Edits to a nanobody against the selenium metabolism protein YedF

The target was the bacterial protein YedF: MNNVVDARGLSCPLPVLKAKEAIEKGDEKIEVLVDNNTALENVTRLAKSKGFAVVHQKSVEGDWQIFISREKS

The starting binder was a nanobody of 119 residues: DVQLVESGGGLVQAGGSLRLSCAASGFTFSDYNMYWGRQAPGKGREWVSGISERGSFAIYADSVKGRFTISRDNAKNTLYLQMNNLKPEDTALYYCARQKSTHSYEYYWGQGTQVTVSS

A model of the two together, with the target as the first chain:
């Protein structure tokens, strides 16, 4: 089951903290929704610092979808 | 001096296949996510697919899932898009893209390669 973290409407540092909580729960794949460029950059930086692969795309509604996947090392 | 040069486009019948390539230079290719986008006539640019730095994780737009496969060869600094079961609505100019930084929302785009799918 994919874990979806909806962080739209939240200001720094809340999107990062919610993404961190999801990562710490041990989920292998996480989708984070954010509505601003700063949140995209900060969530991406956090997840990559934890060794995850991070790829994003813009939704049809204009929000950012951040796909975070644990990489096998 | 980031350069992204797409190739492999052409005319193909519906149901057919094409493989696009994007030759990258001017940067350390393996440090960056890479993306494919496309723009149909009279439409805005659309995200097609993205792939992580090591190629271990990929995402796809719903309209192409199951038909398109993104891949990369970091030894050759080349990004690929395998397009199978093509449809007329896939007709577009296809662009390769790199994030401006490893966590940025802005991109460098190539000039594009034309894909035309006839019915």
């Amino acid at each position: 089951m994919n874990n979806v973290v909806d962080a739209r409407g939240l200001s720094c540092p809340l999107p990062v903290l919610k993404a961190k909580e999801a990562i710490e729960k041990g989920d292998e794949k996480i989708e984070v929704l954010v509505d601003n460029n700063t949140a995209l950059e900060n969530v991406t930086r956090l997840a990559k610092s934890k060794g995850f692969a991070v790829v994003h795309q813009k939704s049809v509604e204009g929000d950012w979808q951040i796909f975070i996947s644990r990489e096998k090392s | 001096d980031v350069q992204l040069v797409e190739s492999g486009g052409g005319l193909v019948q519906a149901g057919g296949s094409l493989r696009l390539s994007c030759a990258a230079s001017g940067f350390t290719f393996s440090d960056y996510n890479m993306y494919w986008g496309r723009q149909a006539p009279g439409k805005g640019r659309e995200w097609v697919s993205g792939i992580s730095e090591r190629g271990s994780f990929a995402i796809y737009a719903d309209s192409v899932k199951g038909r398109f496969t993104i891949s990369r060869d970091n030894a050759k600094n080349t990004l690929y898009l395998q397009m199978n079961n093509l449809k007329p609505e896939d007709t577009a100019l296809y662009y390769c893209a790199r994030q401006k930084s490893t966590h940025s929302y802005e991109y460098y785009w190539g000039q594009g390669t034309q894909v035309t799918v006839s019915s």

The site combined a helical stretch of the target, from Asn37 to Lys48, with strands carrying Ala53 to Lys58 and Trp64 to Ser69, and a loop bearing Glu71. The binder's CDR1 and CDR2 loops lay mainly against the strands, while CDR3 reached the helix and target His56. Numbering is sequential along each chain and follows no antibody scheme. All structures and binding outcomes here were computed, with no experimental measurements behind them.

1. The first step changed binder glutamate 53 to histidine, in CDR2. The glutamate had formed a salt bridge with target Lys48 while sitting near the like charge of target Glu71. The predicted outcome was a loss of affinity. The variant could not be placed reliably on the target, but losing the salt bridge probably cost more than easing the repulsion returned. The starting design remained the baseline, the best design so far.

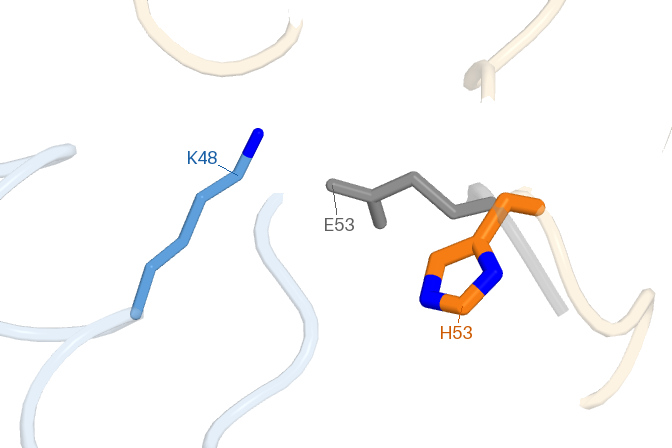
Binder glutamate 53 to histidine is shown near target Lys48, with the old side chain gray, the new one orange and the target blue. In every panel, a dashed line is a polar contact in that particular model; some don't hold up in repeat predictions, and the text doesn't count them.

2. This step paired tyrosine 35 to asparagine, in CDR1, with phenylalanine 57 to serine, in CDR2. The tyrosine had rested on target Val55 and His56 and hydrogen bonded to the His56 backbone, while the phenylalanine had covered target Val55, Phe67 and Ser69. The call for the pair was that predicted binding went down, and the baseline stood. No dependable pose emerged. Two small polar side chains presumably left the strands poorly covered, although neither edit could be blamed individually.

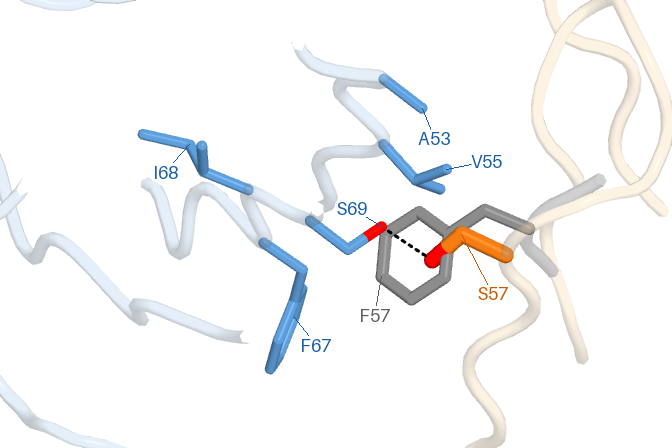
Binder phenylalanine 57 to serine is shown with target Val55, Phe67 and Ser69.

3. Next came histidine 103 to tyrosine, in CDR3. The histidine had leaned on target Thr44 and Arg45 and hydrogen bonded to the arginine. Binding held about steady, per the model, and the edit was not carried forward. Tyrosine touched the same two residues without the hydrogen bond, which suggested that the bond was worth little or that the larger ring made up for it.

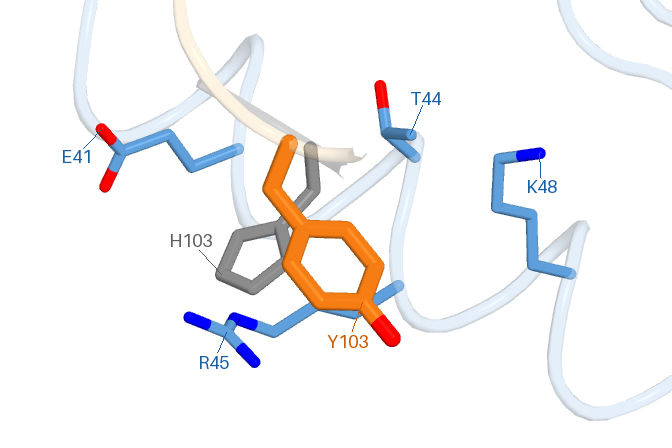
Binder histidine 103 to tyrosine is shown with target Glu41, Thr44, Arg45 and Lys48.

4. The edit here was asparagine 33 to threonine, in CDR1, where the asparagine had hydrogen bonded to the backbone of target Val54. It made the nanobody a better predicted binder, and this variant became the baseline. Threonine kept the bond and added contact with target Val55, while binder Tyr105 gained a hydrogen bond to target Asn37. Threonine carries a hydroxyl and a methyl group on one short branch, which probably suited a spot where polar backbone lay beside a nonpolar side chain.

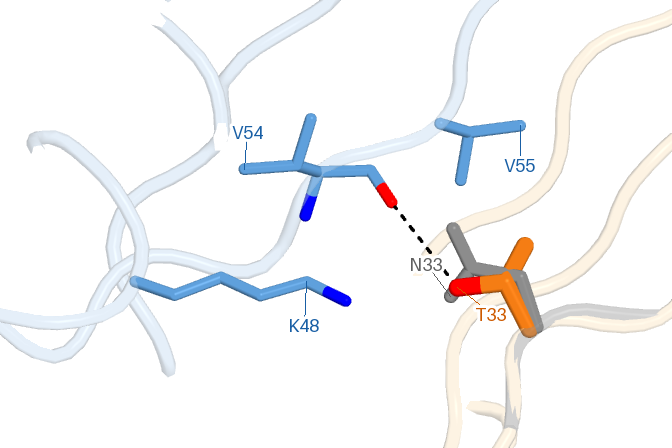
Binder asparagine 33 to threonine is shown with target Lys48, Val54 and Val55.

5. This step combined glycine 50 to methionine, in CDR2, with histidine 103 to aspartate. The glycine had only grazed target Val55, and in this baseline the histidine rested on target Arg45. The predicted outcome was a large loss of affinity, so both edits were dropped. With no trustworthy pose, the cause stayed uncertain. Methionine may have crowded a space that only fitted something small, or aspartate may have been repelled by target Glu41.

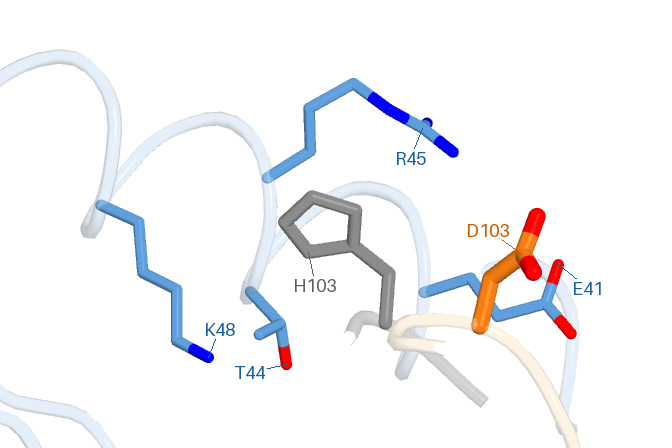
Binder histidine 103 to aspartate is shown with target Glu41, Thr44, Arg45 and Lys48, the variant laid onto the earlier design's pose.

6. In CDR2, the next edit was isoleucine 59 to tyrosine. The isoleucine had nestled among target Val55, His56, Gln57 and Phe67. The call was that predicted binding fell sharply, leaving the baseline unchanged. The variant had no well-defined placement. A long, rigid ring plausibly fitted badly where a compact branched side chain had sat.

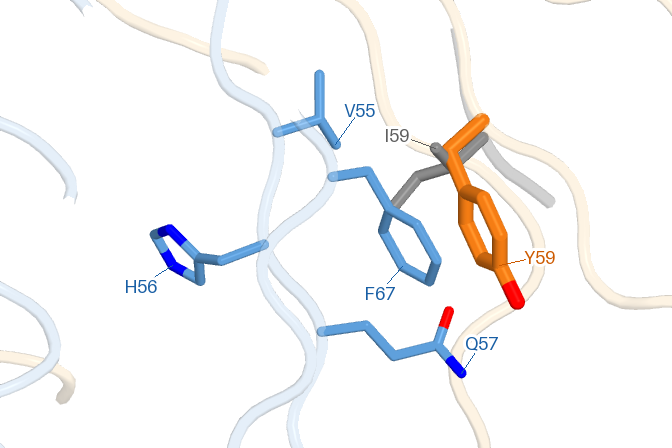
Binder isoleucine 59 to tyrosine is shown with target Val55, His56, Gln57 and Phe67.

7. This step tried glutamine 99 to glutamate, in CDR3, where the glutamine had lain against target His56. Binding rose, per the model, and the edit joined the baseline. Glutamate formed a salt bridge with target Lys48, and binder framework residue Trp47 gained contact with target Gln57. Meanwhile, binder Thr102 and Tyr105 lost their hydrogen bonds to target Lys48 and Asn37, and binder His103 left target Arg45. The new charge pair, obtained with almost no change in size, apparently outweighed those losses.

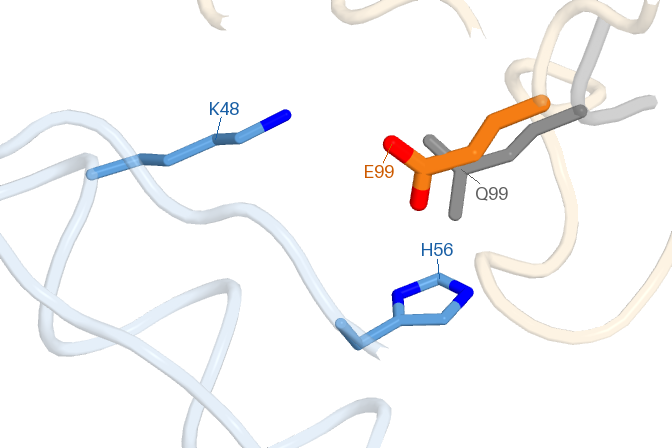
Binder glutamine 99 to glutamate is shown with target Lys48 and His56.

8. The edit isoleucine 59 to tyrosine was then made on the new baseline, where the isoleucine still touched target Val55, His56, Gln57 and Phe67. It made the nanobody a worse predicted binder and was set aside. Tyrosine reached only Gln57 and Phe67 of that group, and binder Thr33 also lost contact with target Val55. The ring seemed to spoil the close fit around that valine.

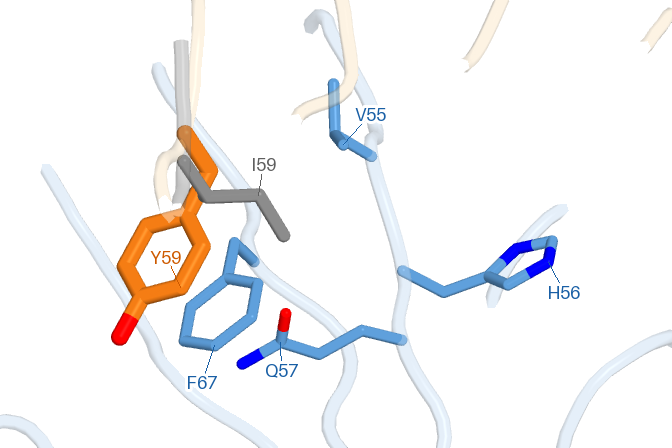
Binder isoleucine 59 to tyrosine is shown again among target Val55, His56, Gln57 and Phe67.

9. Next was serine 56 to alanine, in CDR2. The serine had hydrogen bonded to target Glu71. The predicted outcome was essentially no change in affinity, and the baseline kept serine. Alanine lay against the same glutamate and bonded to it through the binder's backbone, so the hydroxyl appeared replaceable.

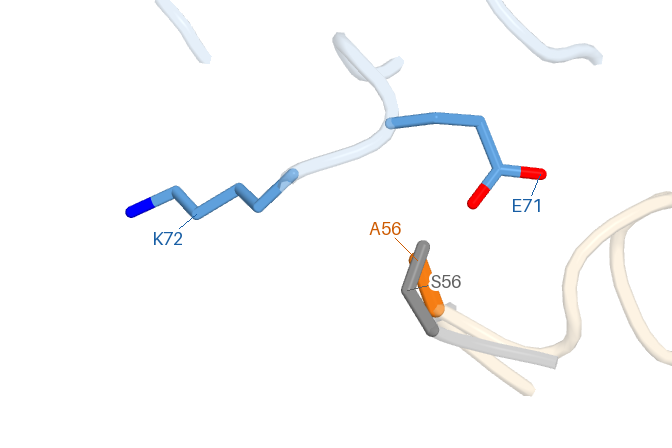
Binder serine 56 to alanine is shown with target Glu71 and Lys72.

10. Two edits came together: phenylalanine 57 to leucine and, in CDR3, serine 104 to tyrosine. The phenylalanine had covered target Val55, Phe67 and Ser69, whereas the serine had merely brushed target Leu40, Glu41, Thr44 and His56. The call was that predicted binding went up, and both edits entered the baseline. Leucine kept the ring's contacts and added target Ala53 and Val54. Tyrosine stretched along target Glu41, Thr44, Arg45 and Lys48, and binder Thr33 gained a hydrogen bond to that lysine. A closer fit on the strands, fuller coverage of the helix, or both could have explained the gain.

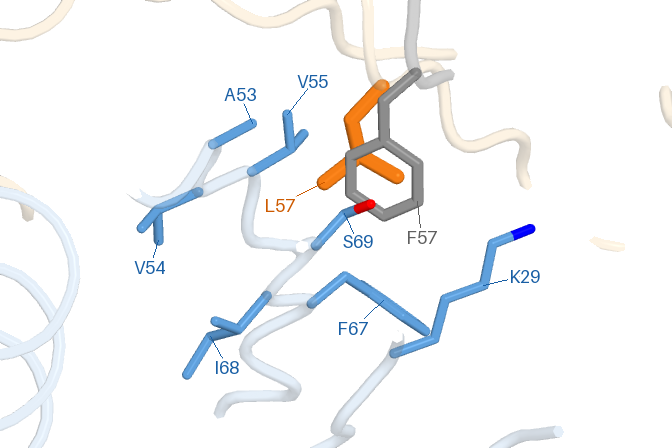
Binder phenylalanine 57 to leucine is shown with target Ala53, Val54, Val55, Phe67 and Ser69.

11. This step changed tyrosine 105 to threonine and tyrosine 107 to threonine, both in CDR3. The first ring had touched target Asn37 and Trp64, and the second had both pressed against and hydrogen bonded to target His56. Binding dropped, per the model, and the baseline kept its tyrosines. Binder Thr105 retained only target Asn37, and binder Thr107 made no lasting contact. Threonine was probably too short to stand in for the rings, though the share of each edit was unresolved.

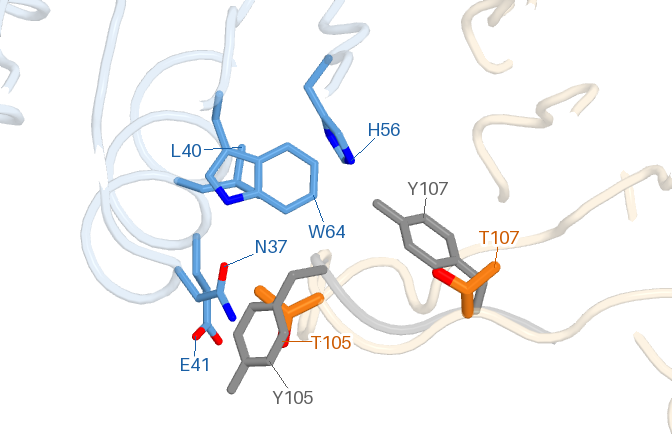
Binder tyrosine 105 to threonine and tyrosine 107 to threonine are shown with target Asn37, His56 and Trp64.

12. The following edit was leucine 57 to tryptophan. The leucine had contacted target Ala53, Val54, Val55, Phe67 and Ser69. The edit made the nanobody a far worse predicted binder and was discarded. Tryptophan lost target Ala53 and Val54 and reached out to target Lys29. Binder Arg54 gained contacts with target Glu71, but binder Glu53 also came near that like charge. The bulky ring likely pushed CDR2 into a less favorable position.

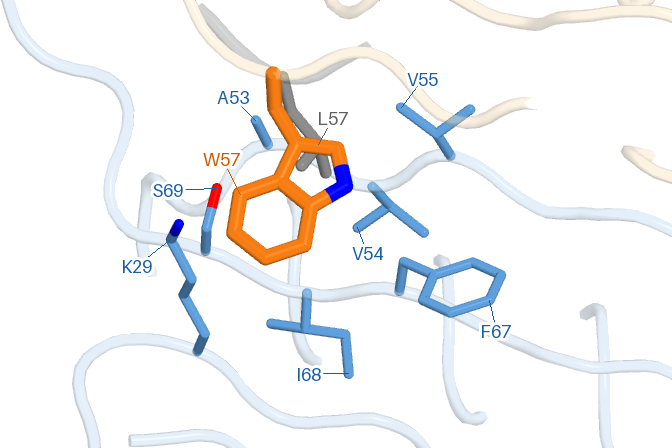
Binder leucine 57 to tryptophan is shown with target Lys29, Ala53, Val55, Phe67 and Ser69.

13. In CDR1, the next edit was threonine 33 to leucine. The threonine had hydrogen bonded to target Lys48 and the Val54 backbone while touching Val55. The predicted outcome was a large loss of affinity, so threonine stayed. Leucine, whose side chain cannot hydrogen bond, only skimmed the target. CDR3 contacts also rearranged: new backbone hydrogen bonds reached target Arg45 and His56, but binder Glu99 and Tyr104 both lost target Lys48. A larger nonpolar residue seemed to disrupt the whole network around that lysine.

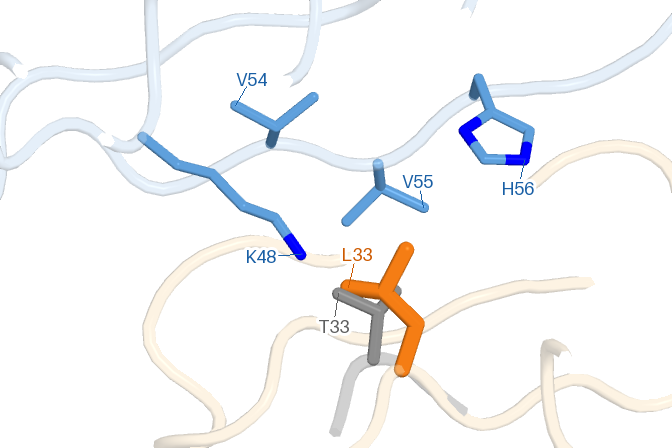
Binder threonine 33 to leucine is shown with target Lys48, Val54, Val55 and His56.

14. This step changed leucine 57 to alanine, where the leucine had spanned target Ala53 to Val55, Phe67 and Ser69. The call was that predicted binding went down, and the baseline was retained. Alanine made only faint contact with target Ala53, Val55 and Ser69. A lone methyl group presumably buried too little of this largely nonpolar patch.

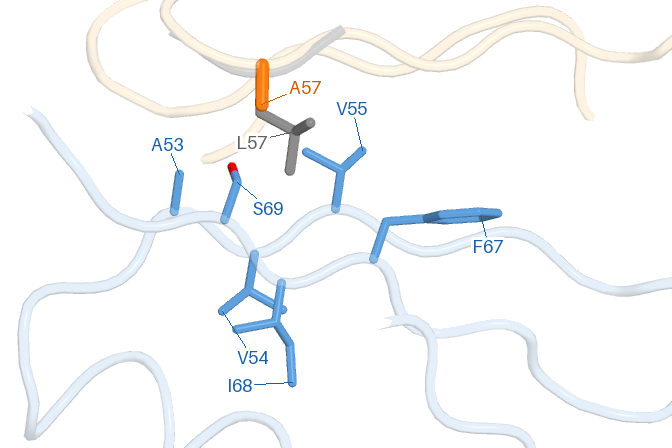
Binder leucine 57 to alanine is shown with target Ala53, Val55, Phe67 and Ser69.

15. The next pair was serine 52 to valine, in CDR2, and tyrosine 107 to phenylalanine. The serine had touched target Ala53, and the tyrosine had held target His56 by packing and a hydrogen bond. Binding dropped steeply, per the model, and neither edit was kept. Valine added target Val55, but phenylalanine scarcely reached His56. Among other shifts, binder Thr33, Trp47 and Leu57 lost target Lys48, Lys58 and Ala53, respectively. The missing tyrosine hydroxyl, crowding by valine, or both may have been responsible.

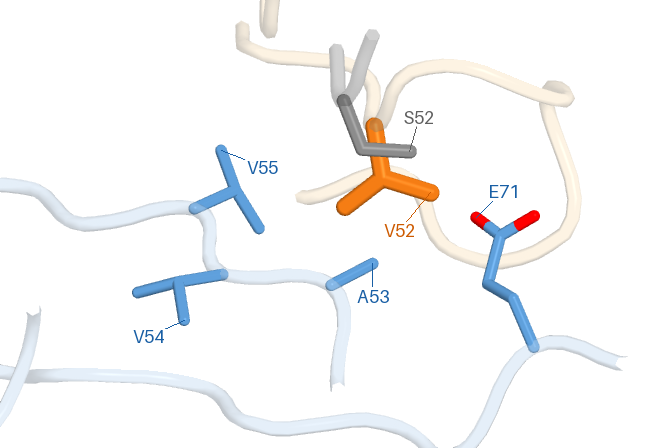
Binder serine 52 to valine is shown with target Ala53, Val54, Val55 and Glu71.

16. The edit here was tyrosine 105 to leucine, replacing the ring that had lain against target Asn37 and Trp64. It made the nanobody a worse predicted binder, so the baseline stood. Leucine kept both partners and added target Leu40, while binder His103 lost a hydrogen bond it had been making to target Glu41. The local contacts did not explain the decline, although a flat ring may have matched this surface better.

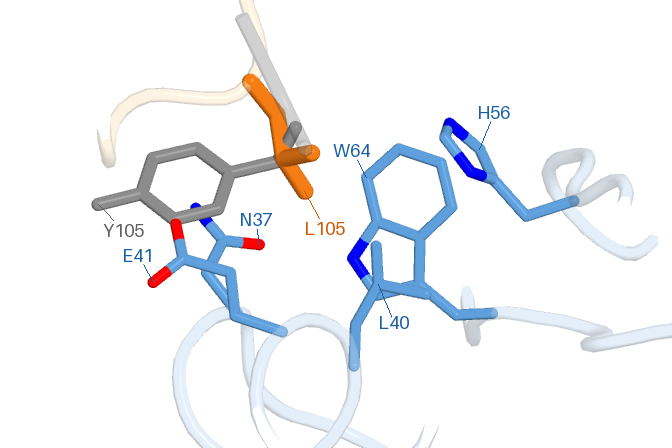
Binder tyrosine 105 to leucine is shown with target Asn37, Leu40, Glu41 and Trp64.

17. This step joined leucine 57 to phenylalanine with tyrosine 105 to proline. The leucine had covered the patch around target Val55, and the tyrosine had met target Asn37 and Trp64. The predicted outcome was a large loss of affinity, and the pair was dropped. Phenylalanine lost target Val54, while proline kept the tyrosine's partners and added target Leu40. Binder Arg54 gained a salt bridge to target Glu71, but binder Thr33, His103 and Tyr104 each lost a contact with the helix. Proline's constrained backbone may have distorted CDR3, though its effect could not be separated from that of phenylalanine.

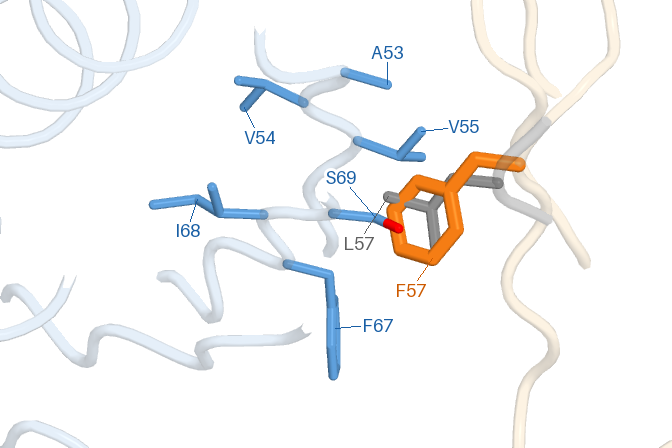
Binder leucine 57 to phenylalanine is shown with target Ala53, Val54, Val55, Phe67 and Ser69.

18. Another edit was leucine 57 to valine, again replacing the side chain that touched target Ala53 to Val55, Phe67 and Ser69. The call was that predicted binding went down, and leucine remained. Valine contacted only target Ala53 and Val55. Being one carbon shorter, it probably could not reach across to the neighboring strand.

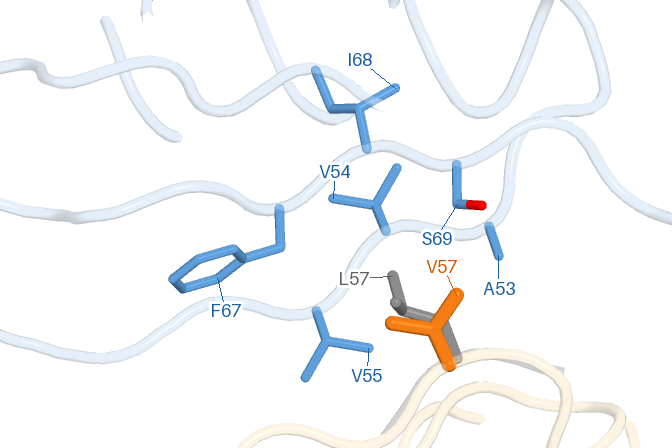
Binder leucine 57 to valine is shown with target Ala53, Val55, Phe67 and Ser69.

The best design overall was the baseline from step 10: DVQLVESGGGLVQAGGSLRLSCAASGFTFSDYTMYWGRQAPGKGREWVSGISERGSLAIYADSVKGRFTISRDNAKNTLYLQMNNLKPEDTALYYCAREKSTHYYEYYWGQGTQVTVSS

It carried asparagine 33 to threonine, phenylalanine 57 to leucine, glutamine 99 to glutamate and serine 104 to tyrosine. Its predicted binding was far better than that of the start, and its interface was modelled with moderate confidence.

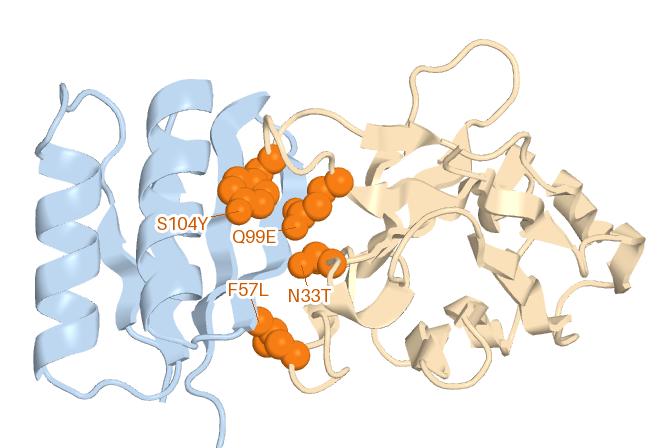
The whole final complex is shown with the target pale blue, the binder pale orange and the side chains that differ from the start as orange spheres.

On the target's strands, the predictions favored medium-sized nonpolar side chains over Val55 and Phe67, supplied by binder Leu57 and Ile59. Alanine, valine and tryptophan all fared worse at binder position 57, as did tyrosine at 59, although leucine was never compared with phenylalanine in isolation. Around target Lys48, they favored a small hydrogen-bonding residue, binder Thr33, together with the negative charges of binder Glu53 and Glu99.

The favored design also placed binder Tyr35 and Tyr107 at target His56, binder Tyr104 along the helix, and binder Tyr105 against target Asn37 and Trp64. Of these tyrosines, only Tyr105 was tested alone. Binder position 56 tolerated alanine, and 103 tolerated tyrosine in the starting design. Overall, the predictions argued against putting a bulky nonpolar residue at binder position 33, removing an acidic partner of target Lys48, or trading the binder's interface tyrosines for smaller side chains.